Reading side-chain replacements in a minibinder against an actinomycete transcriptional regulator

The target is a transcriptional regulator from Actinomycetes, or possibly one domain of it. The site lies mostly on loops, where nonpolar side chains sit beside charged ones, with a few residues contributed by helices.

Target sequence: MAGKLLYRDIVPYETPSSLSALHGPASGVLELPITVHWGPSRRFDLSDTGQRRMAYRALVREGTPEVQEALLNETLLRAEWAELILPERCRALWEERFPELAA

Starting binder, a helical protein of 87 residues: SEEEDELEFLRYAVRYLLRFGLARGSPRDRREVYRIVRRYGGEGDPRRRARRMLEALMRLLRRARLDRDPEVRDFLERVERTLRRYQ

Predicted complex (target, then binder):
């Protein structure tokens, strides 16, 4: 049995219940839980494009629905989605669930 | 690629071990989870970082006897089997 087949039996990514459930802050400093980001700095300035995209990438890839809904902002996510560098399977799952992100 | 698949698996495994330690562990176990993240989370190489954290978290869960829970035990066994395939 190939290792890639075993990996595909695992569902590594989760999505929020809906995009409208995303009520995270639109500005300021966002602190990520250790379940989402393991680096020494877990505070991200949302006004800085690089930091914002880093935080959003981590929340999309690693977050539970509850964490995603608490920390992602719907307007920011829709505006930034095309620019987030995500694993192909992660992007496909989210776009399958929320086709409006692919638009 | 095989490297990207391995890294995604390592991150997945670490994520669930963190969740198990934080949700099922004692206050002492939870403090140890945070200490492991602090100790290894600054490693610059993403694959080495994830592997070191994975190994430390697996040791913690066993020492804390959290692997007495069948869900945790089955997950640890699955991780060990999968890791052998990437060697």
């Amino acid at each position: 049995m190939a290792g890639k087949l075993l990996y595909r039996d695992i569902v590594p990514y989760e999505t929020p219940s809906s995009l409208s459930a995303l009520h995270g802050p639109a500005s300021g400093v966002l602190e990520l839980p250790i379940t989402v980001h393991w680096g020494p700095s877990r505070r991200f300035d949302l006004s800085d494009t690089g930091q914002r995209r880093m935080a959003y990438r981590a929340l999309v890839r690693e977050g539970t629905p509850e964490v995603q809904e608490a920390l992602l902002n719907e307007t920011l996510l829709r505006a930034e989605w095309a620019e987030l560098i995500l694993p192909e399977r992660c992007r496909a799952l989210w776009e399958e669930r929320f086709p409006e992100l692919a638009a | 690629s095989e490297e990207e698949d391995e890294l995604e698996f390592l991150r997945y495994a670490v994520r669930y071990l963190l969740r198990f330690g934080l949700a099922r562990g004692s206050p002492r176990d939870r403090r140890e989870v945070y200490r492991i993240v602090r100790r290894y989370g600054g490693e610059g190489d993403p694959r080495r970082r994830a592997r070191r954290m994975l190994e430390a978290l697996m040791r913690l869960l066993r020492r804390a006897r959290l692997d007495r829970d069948p869900e945790v035990r089955d997950f640890l066994e699955r991780v060990e089997r999968t890791l052998r395939r990437y060697q």

All structures and effects on binding described here are computed, not measured. Each round alters the baseline, meaning the best design so far, and is compared with it.

At the start, the binder's first helix supplies most of the interface. Its Arg11, Val14 and Leu18 lie against target Trp38, as do Val37 from the second helix and Met53 from the third. Binder Leu18, Leu22, Tyr34 and Val37 meet target Ile34. Nearby, binder Arg15 and Arg19 form salt bridges with target Glu62 and Glu14, respectively.

The first round changes binder Arg85 to Asn, which is predicted to make an equivalent binder. In the fourth helix, the arginine only grazes target Gly3, and the asparagine finds no steady partner, so little seems to be at stake here. Elsewhere, binder Asp5 gains a hydrogen bond to the backbone of target Tyr7 while binder Glu8 loses one to target Tyr13. The baseline stays.

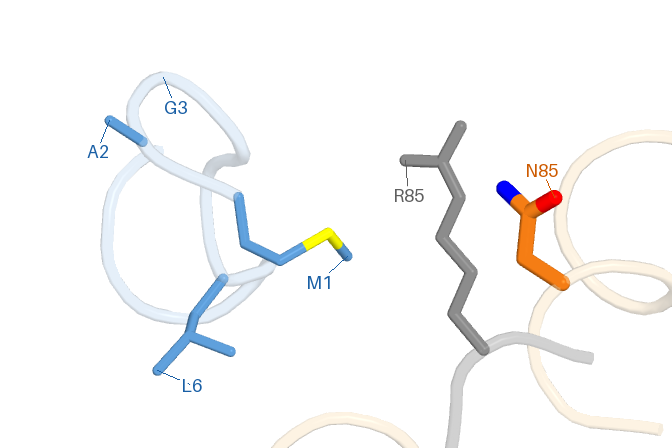
Binder Arg85 to Asn near target Gly3 and Leu6, with the old side chain gray, the new one orange and target residues blue. These views use one predicted model apiece and draw its polar contacts as dashes; the text follows the consensus of the predictions, so the two can differ.

Replacing binder Val14 with Tyr greatly weakens the predicted association. Valine packs against target Trp38, whereas the tyrosine variant has no reliable modelled placement. A large ring with a polar tip may fit poorly where a compact hydrocarbon sat, though there are no new contacts to check this against. Valine is retained.

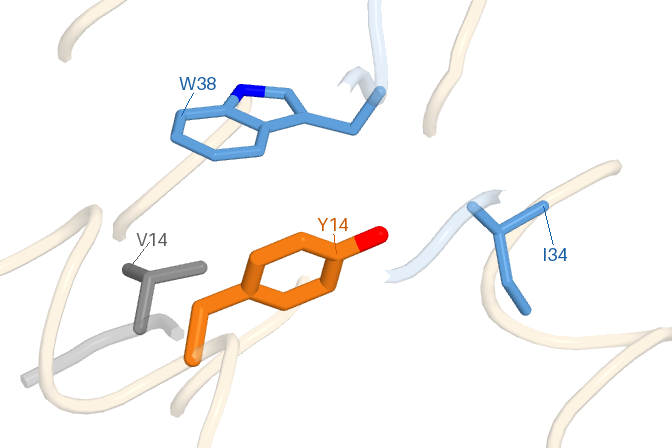
Binder Val14 to Tyr, with target Ile34 and Trp38.

With binder Val37 to Arg, predicted affinity falls sharply. The valine touches both Ile34 and Trp38 of the target, and with arginine the complex cannot be modelled with confidence. Putting a long, charged side chain between nonpolar partners is probably costly, since a charge gives up favorable contact with water when buried. The replacement is dropped.

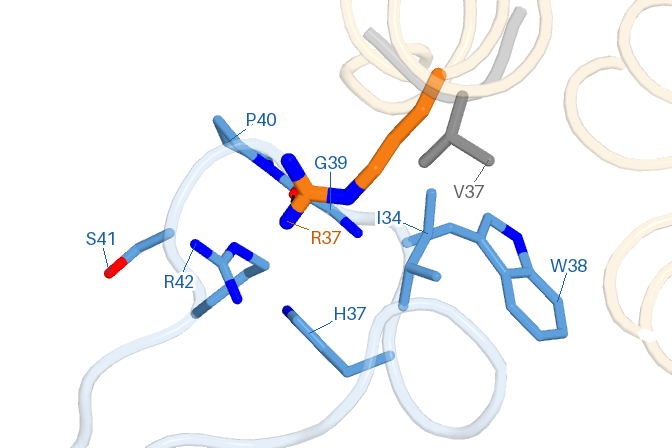
Binder Val37 to Arg, with target Ile34, Trp38 and Arg42.

Val14 to Met and Arg19 to His, applied together to the binder, yield a much looser predicted complex. No trustworthy arrangement emerges. The pair disturbs both Val14's packing on target Trp38 and Arg19's salt bridge to target Glu14 and hydrogen bond to the backbone of target Glu62. Histidine is shorter and usually neutral, but either change could be responsible, and neither is kept.

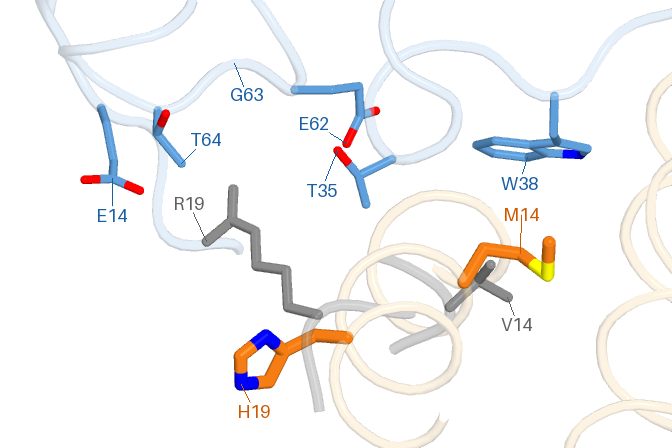
Binder Val14 to Met and Arg19 to His, with target Glu14, Trp38 and Glu62.

Changing binder Tyr16 to Trp and Arg19 to Pro is expected to make a far poorer binder. Tyr16 only brushes target Glu14, while Arg19 pairs with it, and the variant's position on the target is uncertain. Proline removes the charge and tends to break a helix, making it the likelier culprit, although the tryptophan is not tested separately. The baseline stands.

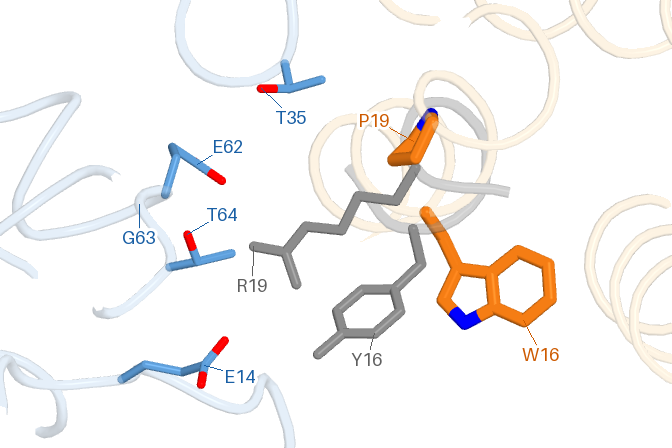
Binder Tyr16 to Trp and Arg19 to Pro, with target Glu14, Glu62 and Thr64.

Binder Glu8 to Gln with Val14 to Ala weakens the modelled association. Glu8 packs on target Tyr7 and hydrogen-bonds to target Tyr13, but glutamine just skims them. Alanine still reaches target Trp38, with less surface to offer, and binder Arg15 loses its hydrogen bond to the backbone of target Pro12. Both replacements may contribute, and both are discarded.

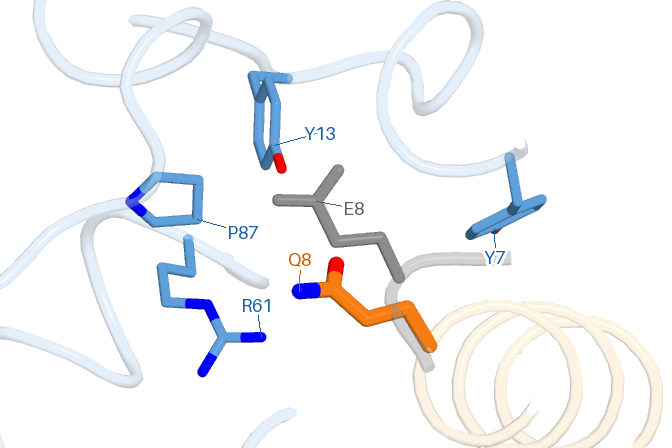
Binder Glu8 to Gln, with target Tyr7, Tyr13 and Arg61.

For binder Val14 to Ile plus Gly41 to Ala, computed affinity decreases. Isoleucine keeps the packing on target Trp38, and alanine, like glycine, lies only lightly against target Gly39 and Pro40. Binder Arg19 even gains contact with target Thr35. The contacts do not explain the decline or say which replacement causes it, and the pair is set aside.

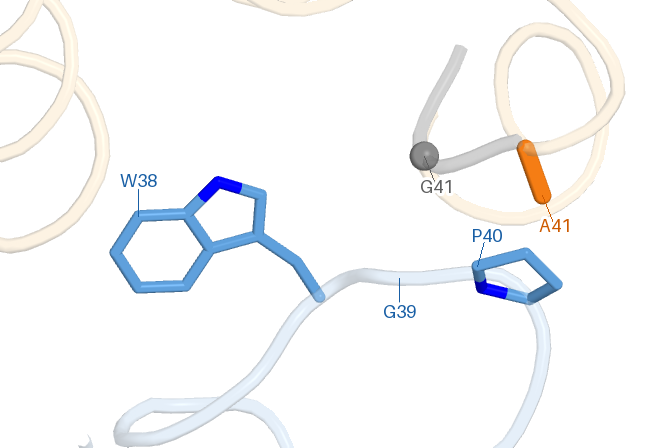
Binder Gly41 to Ala, with target Trp38, Gly39 and Pro40.

Binder Val14 to Phe, applied alone, yields a looser binder in the prediction. The ring packs on target Trp38 as valine does, and binder Arg15 joins it, but binder Leu22 leaves target Ile34. Extra bulk may disturb the fit of the helix. Since every variant altering position 14 has fared worse, valine's size and shape appear well suited, and it stays.

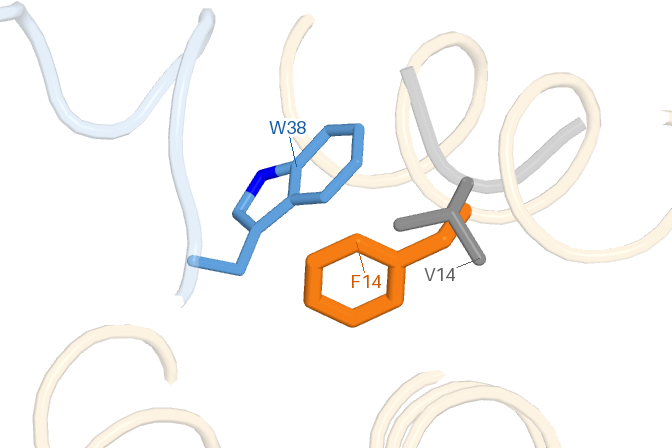
Binder Val14 to Phe, with target Trp38.

Binder Tyr34 to Glu makes a poorer predicted binder. The tyrosine ring rests on target Ile34, while glutamate hardly reaches it. A carboxylate has little to offer a hydrocarbon side chain, so lost nonpolar packing is a reasonable explanation. Tyrosine remains.

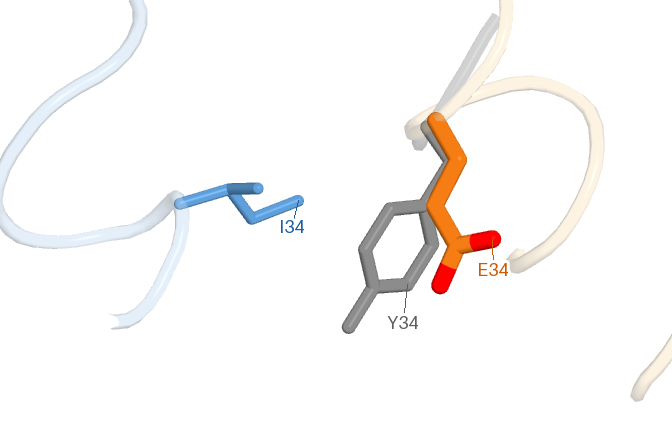
Binder Tyr34 to Glu, with target Ile34.

Binder Val33 to Ile strengthens the computed association. Both side chains make only glancing contact with target Ile34, so direct packing does not account for the gain. Elsewhere, binder Glu6 meets target Tyr7 and binder Arg19 meets target Thr35, although binder Glu8 approaches the like charge of target Glu62. The added carbon may subtly adjust how the helices sit. Ile33 enters the baseline.

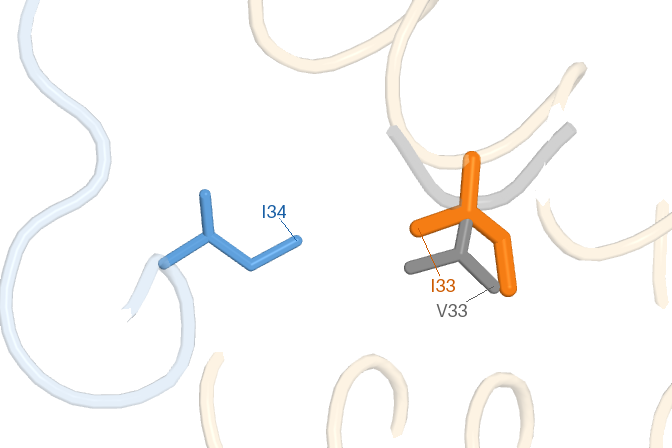
Binder Val33 to Ile, with target Ile34.

With binder Arg19 to His and Tyr34 to Asn, expected affinity drops steeply. Histidine keeps contact with target Thr35 but loses the salt bridge to target Glu14 and the hydrogen bond to the target Glu62 backbone. Asparagine scarcely meets target Ile34, and the binder shifts. Polar anchoring and nonpolar packing suffer together, so the blame cannot be divided. Neither replacement is kept.

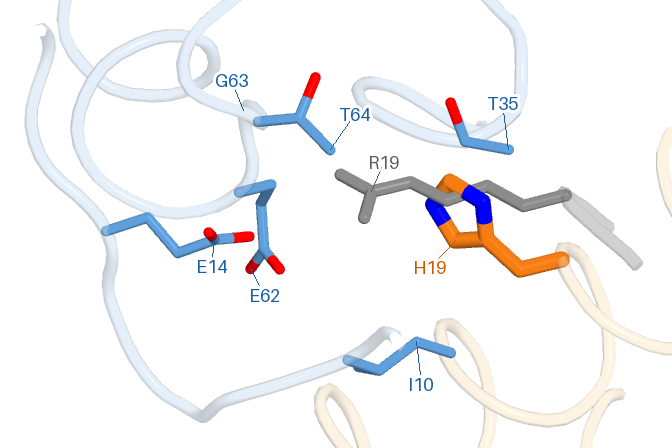
Binder Arg19 to His, with target Glu14, Thr35 and Glu62.

Binder Gly41 to Trp and Arg78 to Phe together yield a much looser modelled complex. Tryptophan packs on target Pro40, which glycine only grazes. Phenylalanine finds target Ile10 but gives up arginine's hydrogen bond to the backbone of target Leu5, and binder Glu6 and Thr82 lose hold of target Tyr7. The new packing apparently fails to repay these losses, and the baseline is unchanged.

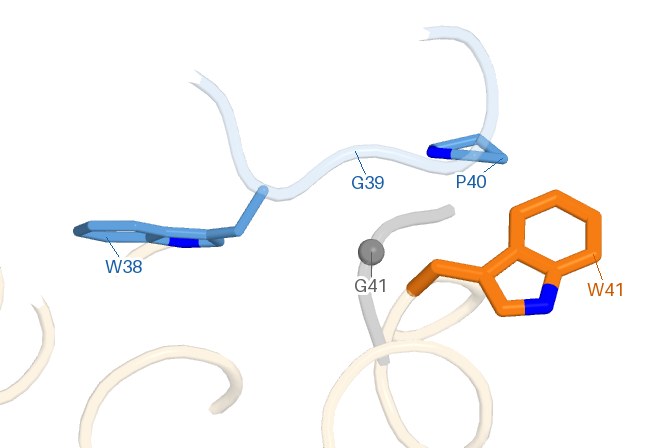
Binder Gly41 to Trp, with target Trp38, Gly39 and Pro40.

Binder Val37 to Tyr is predicted to make a poorer binder. Tyrosine keeps valine's packing on target Ile34 and Trp38 and adds hydrogen bonds to target Arg42 and the Gly39 backbone. Yet binder Glu6 and Thr82 again part from target Tyr7. As with arginine here, the larger side chain may be hard to accommodate: a richer local picture need not mean a better complex. Val37 stays.

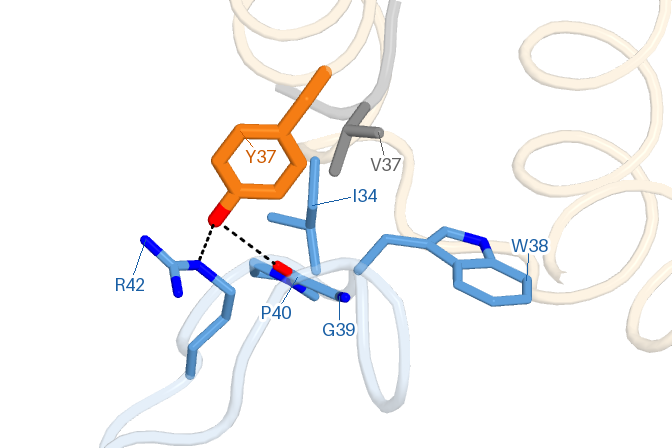
Binder Val37 to Tyr, with target Ile34, Trp38, Gly39 and Arg42.

Binder Gly41 to Ala with Tyr86 to Phe greatly strengthens the predicted association. Alanine now packs on target Gly39, while neither ring at position 86 has steady target contact. The binder shifts, and its Glu8 leaves the like-charged target Glu62, packs on target Tyr13 and forms a salt bridge with target Arg89. Alanine also favors a helix more than glycine does. However, it featured earlier in a poorer variant alongside Ile14, so it cannot take the credit alone. Both replacements are carried forward.

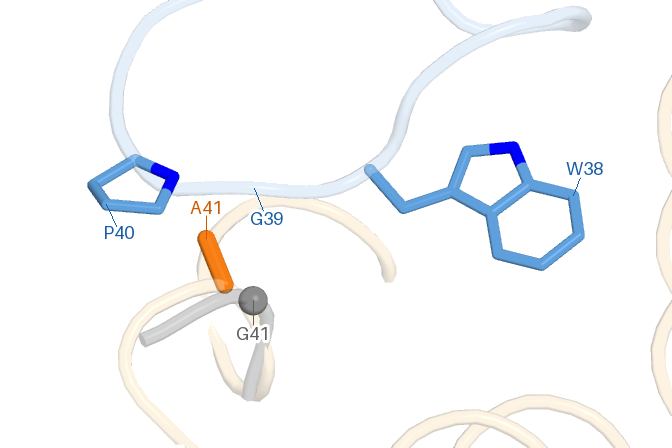
Binder Gly41 to Ala, with target Trp38, Gly39 and Pro40.

With binder Met53 to Ile, modelled affinity increases. Both residues pack on target Trp38, and the branched, less flexible isoleucine may give it a firmer surface. The contacts themselves do not show why it helps, since binder Asp5, Arg19 and Leu22 lose packing on target Leu5, Thr35 and Ile34, respectively. Ile53 joins the baseline.

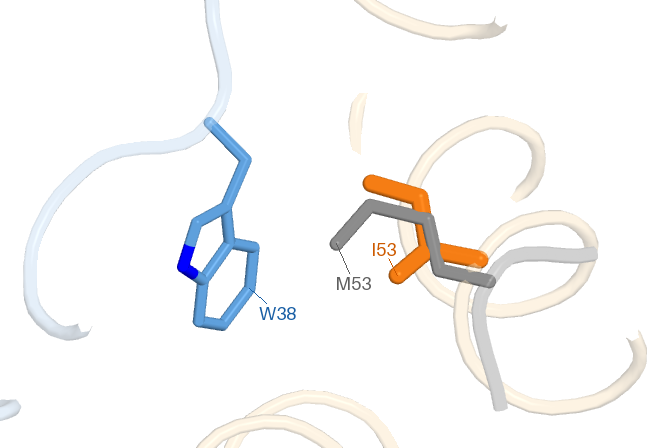
Binder Met53 to Ile, with target Trp38.

Binder Glu8 to Ala yields a looser predicted binder. Glutamate packs on target Val11 and Tyr13, hydrogen-bonds to that tyrosine and pairs with target Arg89, whereas alanine merely brushes the valine. Binder Arg11 also loses its salt bridge to target Glu62, and new contacts from binder Arg15 and Phe86 do not compensate. Along with the earlier glutamine variant, this suggests that both reach and charge matter. Glu8 is retained.

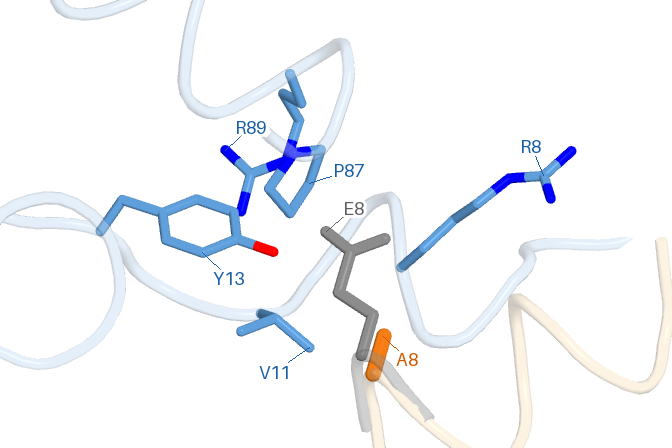
Binder Glu8 to Ala, with target Val11, Tyr13 and Arg89.

Binder Phe9 to Met with Arg15 to Asp is expected to make a far poorer binder. The variant has no dependable modelled arrangement. In the baseline, Phe9 only skims target Val11, while Arg15 pairs with target Glu62 and hydrogen-bonds to the target Pro12 backbone. Aspartate would set one negative charge against another, which is the likelier cause, though it is not isolated. Both replacements are dropped.

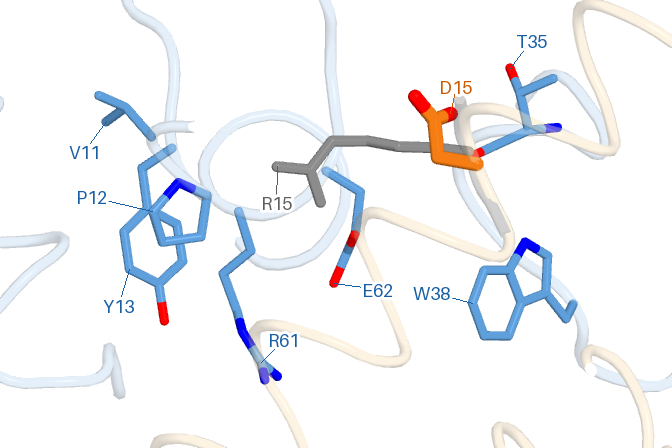
Binder Arg15 to Asp, with target Pro12, Trp38 and Glu62.

Binder Ala41 to Trp greatly weakens the computed association. Tryptophan keeps alanine's contact with target Gly39, adds target Pro40 and hydrogen-bonds to the target Trp38 backbone. Meanwhile, binder Arg49 leaves target Trp38, binder Glu8 leaves target Val11, and binder Arg15 loses its bond to target Pro12. This round isolates tryptophan at position 41 and suggests that its bulk unsettles the wider fit. Alanine stays.

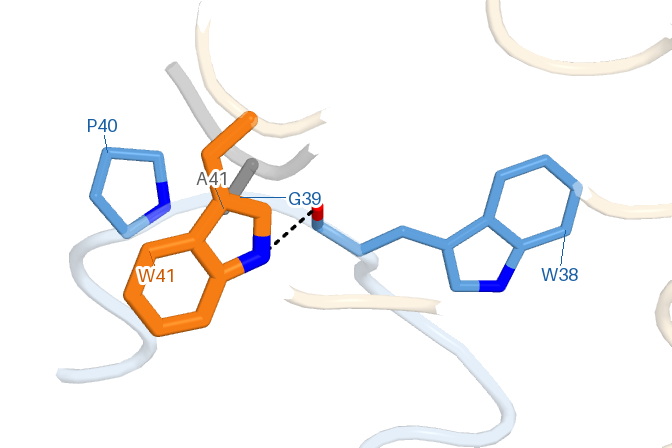
Binder Ala41 to Trp, with target Trp38, Gly39 and Pro40.

The best design carries Val33 to Ile, Gly41 to Ala, Met53 to Ile and Tyr86 to Phe. It is predicted to bind far better than the starting design, and its interface is modelled with confidence.

Final sequence: SEEEDELEFLRYAVRYLLRFGLARGSPRDRREIYRIVRRYAGEGDPRRRARRILEALMRLLRRARLDRDPEVRDFLERVERTLRRFQ

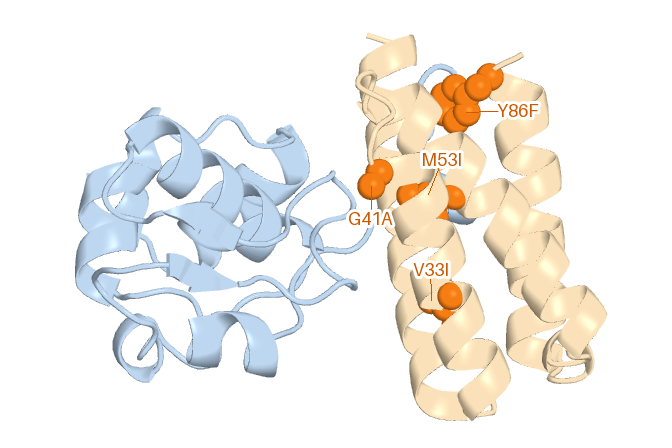
The whole final complex, with the target pale blue, the binder pale orange and side chains that differ from the start as orange spheres.

For this target, the predictions favor a close-fitting nonpolar surface around its Trp38 and Ile34. On the binder, that means valine at 14 and 37, isoleucine at 53 and tyrosine at 34, supported by Leu18, which is never varied. A small alanine at 41 suits the neighboring target Gly39, with its benefit seen only alongside Phe86. Binder Ile33 is also favored, despite having little direct contact.

Around that patch, the predictions favor long side chains of complementary charge: binder Arg11 and Arg15 toward target Glu62, binder Arg19 toward target Glu14, and binder Glu8 toward target Tyr13 and Arg89. The case for the arginines rests on contacts and, at 15 and 19, on paired replacements. Binder Arg85 ends up paired with target Asp9, though it was replaceable in the starting design.

The predictions argue against bulky rings at binder positions 14, 37 and 41, against arginine at 37 or glutamate at 34, and against shortening, neutralizing or reversing the charged anchors. They favor small adjustments that preserve the overall fit over large side chains that add local contacts at its expense.